Minibinder variants against 3-dehydroquinate synthase

The target is 3-dehydroquinate synthase from Staphylococcus haemolyticus.

Target sequence: MQLQTTYPNNNYPIIVEHNAFEELSEYIQDYDKVFLIIDEYVDFNFKTKFMPFLESTHIYKIIVPAGEKMKSFEHYQQTLEHLLEYNLTRNTCLVAIGGGATGDFTGFLASSLLRGVDFIQVPTTILAHDSSVGGKVGINSIHGKNLIGAFYRPKAVIYDLNFLATLPYDEILSGYAEVYKHALLTGQVAVDDIEKHFSTKEKLQSLNDIDQFIFKGIKAKLNVIIKDEKEHNMRKYLNLGHTFGHAVEYKTKIPHGHAVMIGIIYQFIVANTLLDTQFDISYYANYLKKLHYPVQIVQQLNFDDMYHYMLTDKKNNGEGIQMVLLEELGKPRVCHVEKTILIKAFNDLQLVLK

Starting binder sequence: SEGLSVEVRPEKDEDGDEIVLLTIDRGGIEIFHVSVIDPEKREEFLEEQKKLVRYFFKLWKVDDPELEQEVFDDLRRKYFG

All structures and binding outcomes here are computed predictions, untested by experiment.

1. Changing binder Glu48 to Asp gives a far poorer predicted binder than the starting design, which remains the baseline. From the binder's first helix, Glu48 hydrogen bonds to Ser141 and the backbone of Ile142 in a target loop. Aspartate keeps the charge but is one methylene shorter, so it may not reach these partners. The model cannot place the variant reliably, leaving its contacts unknown.

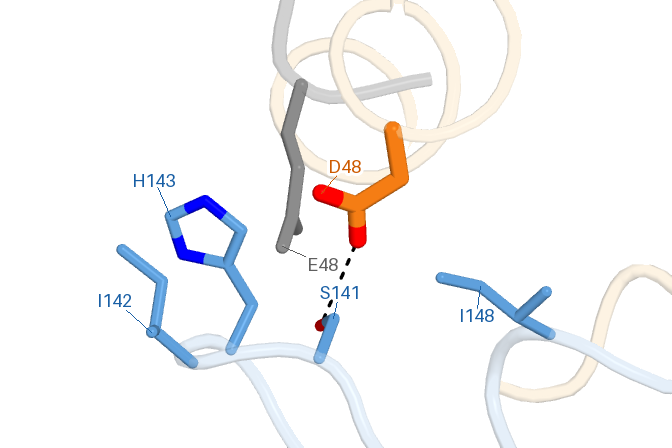
Binder Glu48 to Asp, with the old side chain in gray, the new one in orange, and target Ser141, Ile142, His143 and Ile148 in blue. Throughout, dashed lines are the polar contacts of just the one model drawn; a bond that most other predictions lack is treated as absent in the text.

2. With Leu59 to Phe, the binder is predicted to bind worse, so leucine stays. Leu59, further along the same helix, rests against target Leu80, and the ring reaches both Leu80 and Leu84. Elsewhere, binder Arg26 loses its salt bridge to target Asp118, and binder Phe32 its backbone hydrogen bond to target Leu147. Accommodating the bulkier side chain may strain the rest of the interface.

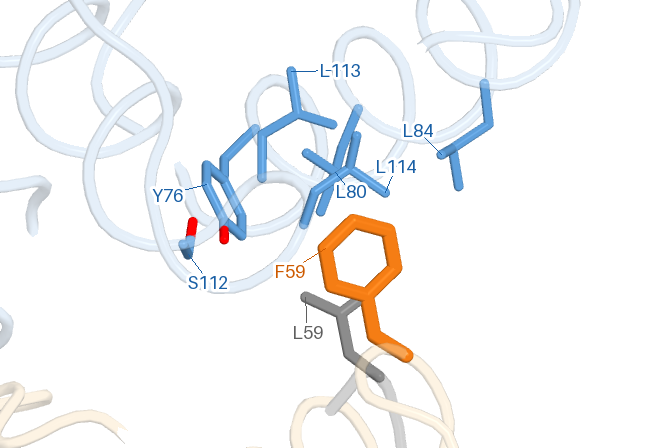
Binder Leu59 to Phe, beside target Tyr76, Leu80, Leu84 and Ser112.

3. Tyr55 to Ser makes the design less likely to bind, by the model, and is not kept. Tyr55, in the binder's first helix, lies across Phe73, Gln77 and Leu80 of a target helix and hydrogen bonds to its Glu81. Serine only grazes Phe73 and Gln77, and the binder settles differently. A small polar side chain probably leaves this largely hydrophobic patch poorly covered.

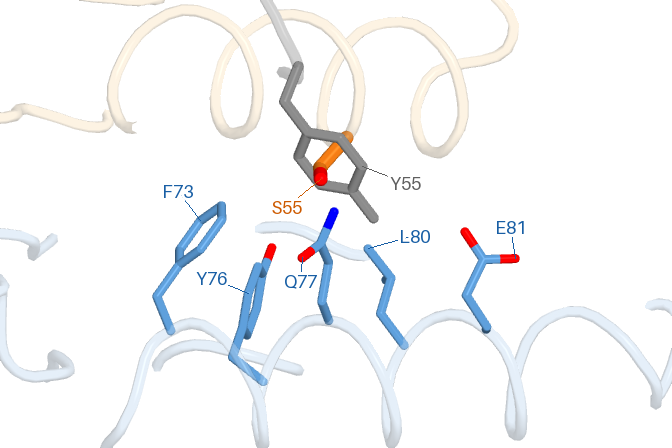
Binder Tyr55 to Ser, facing target Phe73, Tyr76, Gln77, Leu80 and Glu81.

4. Glu44 to Phe leaves predicted binding about the same, and the baseline stands. Either side chain at this position in the binder's helix leans on target His143. The binder does move, with its Ile29 gaining contact with target Tyr152 and its Asp25 losing a salt bridge to target Arg90. The His143 contact seems to have little preference between an acid and an aromatic ring.

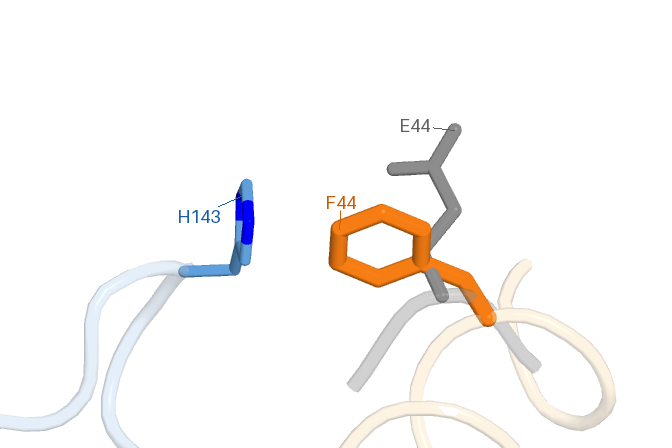
Binder Glu44 to Phe, next to target His143.

5. Tyr55 to Phe yields a better predicted binder, which becomes the baseline. Without its hydroxyl, the binder's ring gives up the hydrogen bond to target Glu81 and sits against target Phe73, Tyr76 and Gln77. The binder also repositions, bringing its Ile29 against target Ser111 and Tyr152. Similar movements bring no benefit in steps 3 and 4, so the likelier explanation is that a plain hydrophobic ring suits this aromatic patch.

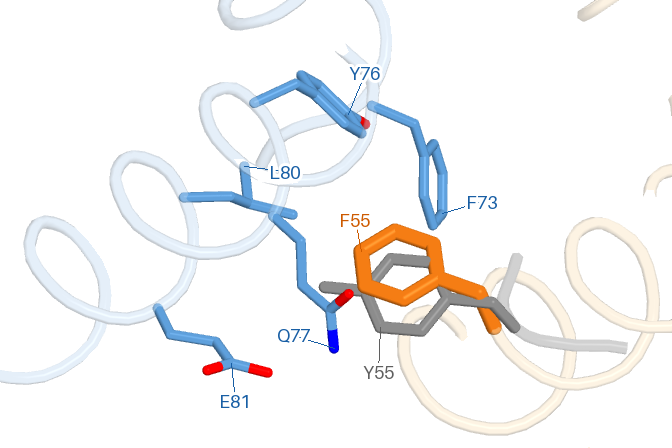
Binder Tyr55 to Phe, with target Phe73, Tyr76, Gln77, Leu80 and Glu81.

6. After Gly27 to Asp, the design is predicted to bind better, and the substitution is carried forward. Glycine in this binder loop has no lasting contact with the target, whereas aspartate forms a salt bridge with target Arg115. Its negative charge may also ease repulsion from binder Arg26, which lies near that arginine in the baseline.

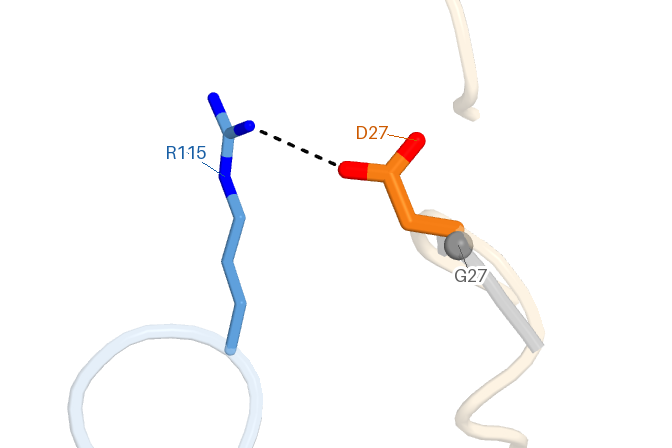
Binder Gly27 to Asp, alongside target Arg115.

7. Ile31 to Leu leaves the design far less likely to bind, by the model, so isoleucine is retained. Ile31, on the binder's third strand, presses against target Phe108. Leucine merely brushes that ring and target Ser111, Ser112, Gly149 and Ala150, while binder Asp15 loses contact with target Lys314. Since the two side chains are isomers, shape is the probable cause: isoleucine branches nearer the backbone, which favors a strand and may fit this surface more closely.

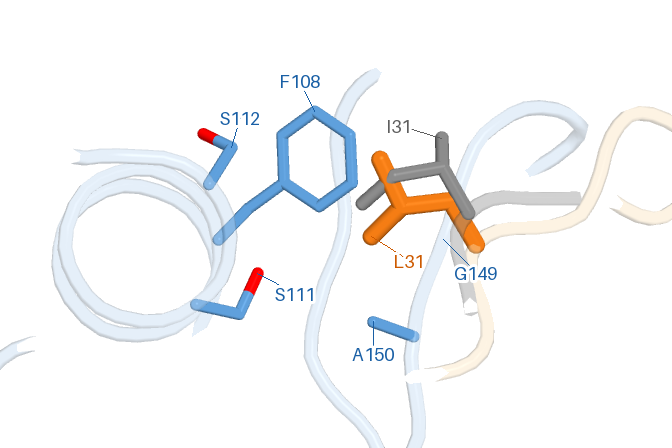
Binder Ile31 to Leu, among target Phe108, Ser111, Ser112, Gly149 and Ala150.

8. Together, Ile29 to Val, Phe45 to Pro and Lys51 to Arg make a far poorer predicted binder, and none is kept. In the baseline, binder Ile29 contacts target Ser111, Arg115 and Tyr152, and binder Phe45 meets target His143. Binder Lys51 lies along target Phe73 and forms a salt bridge with Glu74. The variant has no dependable modelled placement. Proline is a natural suspect because it tends to disrupt helices such as the one holding position 45, but this step does not separate the substitutions.

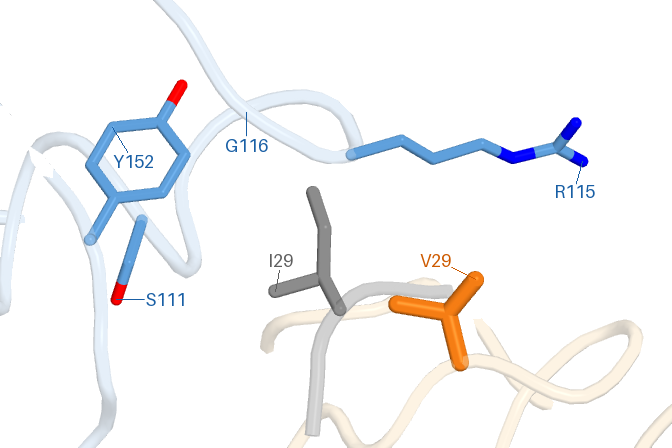
Binder Ile29 to Val, with the variant overlaid on the baseline pose near target Ser111, Arg115, Gly116 and Tyr152.

9. Asp17 to Asn is predicted to bind about as well as the baseline and is not adopted. Asp17, on the binder's second strand, has no consistent target partner, and asparagine only skims target Lys314. Binder His33 gains contact with target Leu147, while binder Glu48 sits less closely on target Ser141. Position 17 appears too peripheral for its charge to matter much.

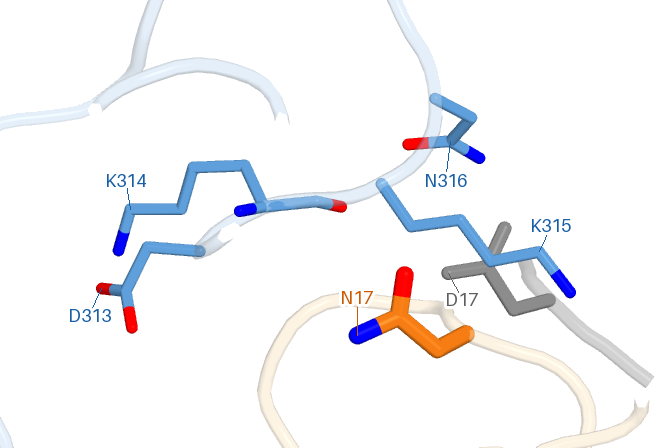
Binder Asp17 to Asn, shown with target Asp313, Lys314, Lys315 and Asn316.

10. With Ser35 to Asn, the design is predicted to bind far worse, and serine stays. Ser35, on the binder's third strand, hydrogen bonds to target His143, but asparagine finds no stable partner. Binder Asp15 also loses contact with target Lys314, and binder Glu48 its packing against target Ile142. A new salt bridge from binder Glu14 to target Arg235 does not compensate. The larger amide may be unable to reproduce the hydroxyl's bonding geometry.

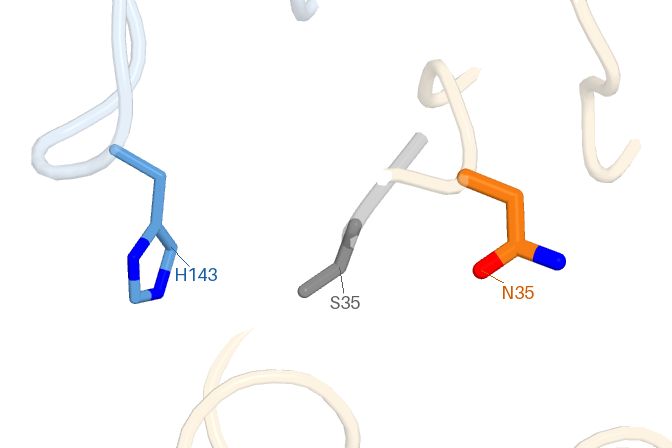
Binder Ser35 to Asn, shown with target His143.

11. Combining Asp15 to Thr, Lys51 to Ile and Phe55 to Met gives a poorer predicted binder, leaving the baseline unchanged. Thr15, in a binder loop, still touches target Lys314 but lacks aspartate's hydrogen bond to the Lys315 backbone. Binder Ile51 keeps contact with target Phe73 but cannot form the salt bridge to Glu74. Binder Met55 reaches target Phe73, Tyr76 and Leu80 but misses Gln77. Any of these losses could contribute.

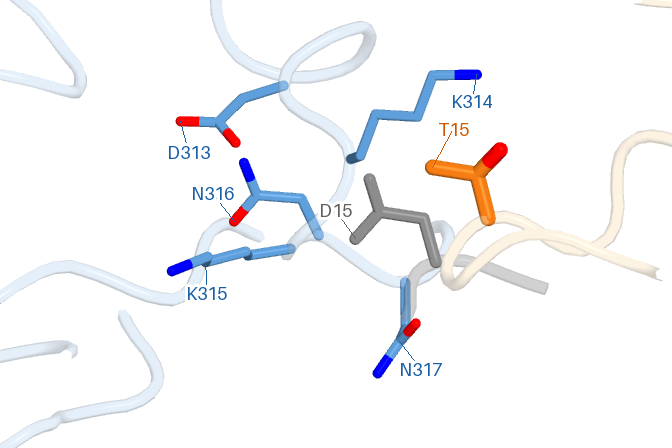
Binder Asp15 to Thr, beside the target stretch from Asp313 to Asn317.

12. Phe32 to Tyr, Phe45 to Gln and Phe56 to Leu together make the design far more likely to bind, by the model, and all three enter the baseline. On the binder's third strand, Tyr32 keeps the backbone hydrogen bond to target Gly149 and the contacts with Ala150 and Phe151, but leaves Lys136. In the binder's helix, Gln45 still meets target His143. Binder Leu56 only grazes target Tyr76, where phenylalanine lay against Tyr76, Phe108 and Ser112. Elsewhere, binder Glu14 gains a salt bridge to target Lys236, and binder Ile31 and Lys41 reach target Ser112 and His143, respectively. The substituted residues' own contacts do not explain so large a gain. The binder may seat better overall, but no single substitution can be credited.

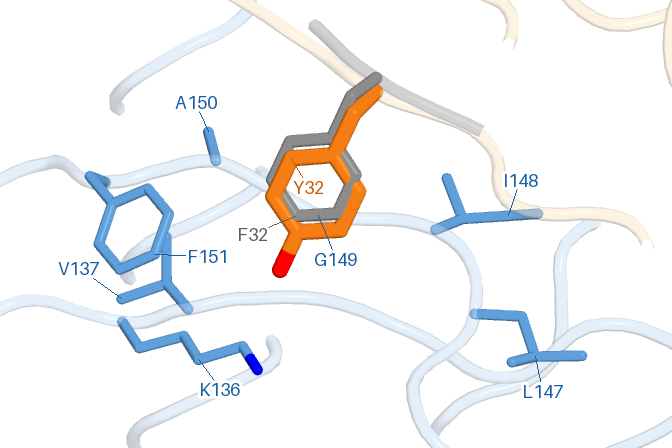
Binder Phe32 to Tyr, with target Lys136, Val137 and Leu147 through Phe151.

13. Asp17 to Asn, applied to this baseline, makes no appreciable difference to predicted binding, so aspartate remains. Binder Asp17 has only a glancing contact with target Lys314, and asparagine has no persistent one. As in step 9, the position seems to contribute little.

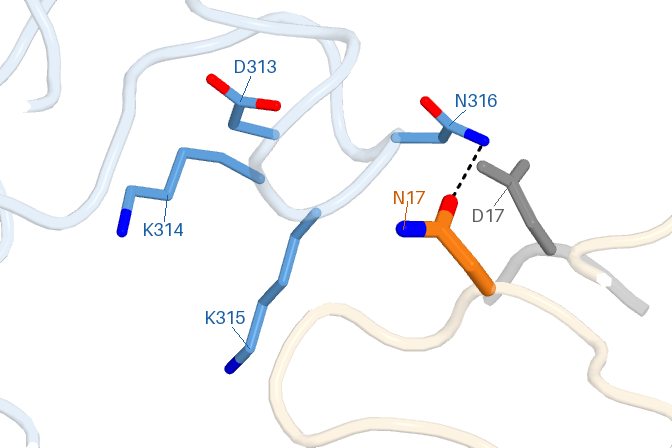
Binder Asp17 to Asn, with target Asp313 through Asn316.

14. A variant carrying Asp17 to Ala, Glu30 to Asp and Glu48 to Tyr is predicted to bind worse and is set aside. Binder Ala17 loses the faint contact with target Lys314, while binder position 30 skims target Gly149 through Phe151 with either acid. Binder Tyr48 lies against target Ser141, Ile142 and His143 without glutamate's hydrogen bonds. The contacts from binder Glu14 to target Lys236 and binder Lys41 to target His143 also disappear. Losing the Glu48 hydrogen bonds is a plausible cause, consistent with step 1, though it is not isolated here.

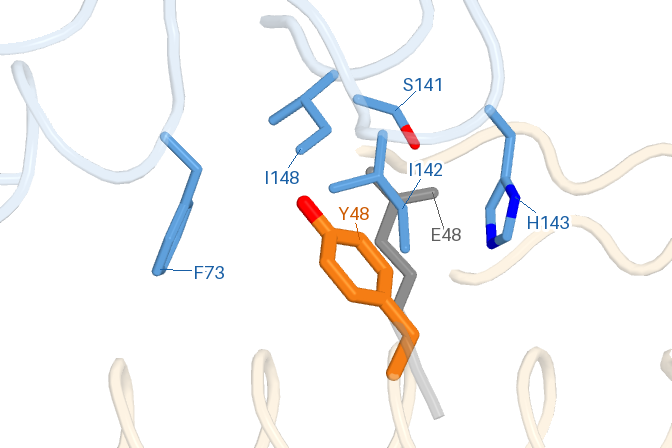
Binder Glu48 to Tyr, near target Phe73, Ser141, Ile142, His143 and Ile148.

The best design of the series comes from step 12 and is a far better predicted binder than the start, with a confidently modelled interface. It carries Gly27 to Asp, Phe32 to Tyr, Phe45 to Gln, Tyr55 to Phe and Phe56 to Leu.

Final binder sequence: SEGLSVEVRPEKDEDGDEIVLLTIDRDGIEIYHVSVIDPEKREEQLEEQKKLVRFLFKLWKVDDPELEQEVFDDLRRKYFG

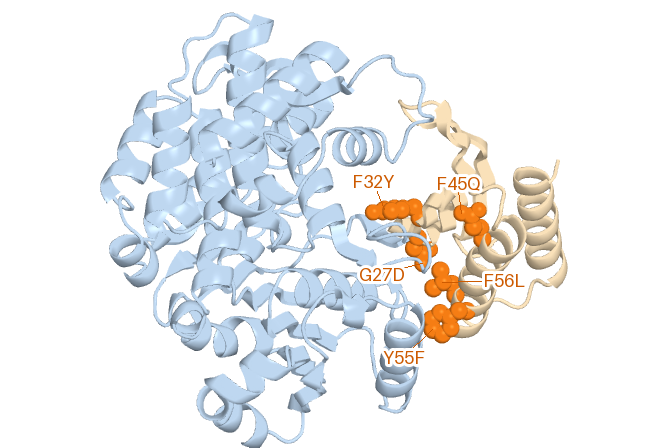
The whole final complex, with the target in pale blue, the binder in pale orange and side chains that differ from the start as orange spheres.

The predictions favor a binder that meets this target with a strand and a helix. On the strand, binder Tyr32 and Val34 make backbone hydrogen bonds to target Gly149 and Leu147, while beta-branched Ile31 fits against target Phe108 and Ser112. On the helix, they favor phenylalanine at 55 for the patch around target Phe73, Tyr76 and Leu80, and glutamate at 48, long enough to hydrogen bond to target Ser141 and Ile142. Binder Tyr32, Gln45 and Leu56 are supported only as a set.

Around this core, the model prefers an acid at binder position 27 facing target Arg115. Binder Lys51 and Glu14 pair with target Glu74 and Lys236, though neither is tested alone. Serine is preferred to asparagine at binder position 35, even though its hydrogen bond is not among the final design's contacts. Binder positions 17 and 44 tolerate the single substitutions tried. The predictions argue against shortening binder Glu48, moving the branch of Ile31, placing a small polar residue at 55 or enlarging Leu59 to a ring, and, less certainly, against proline within the helix.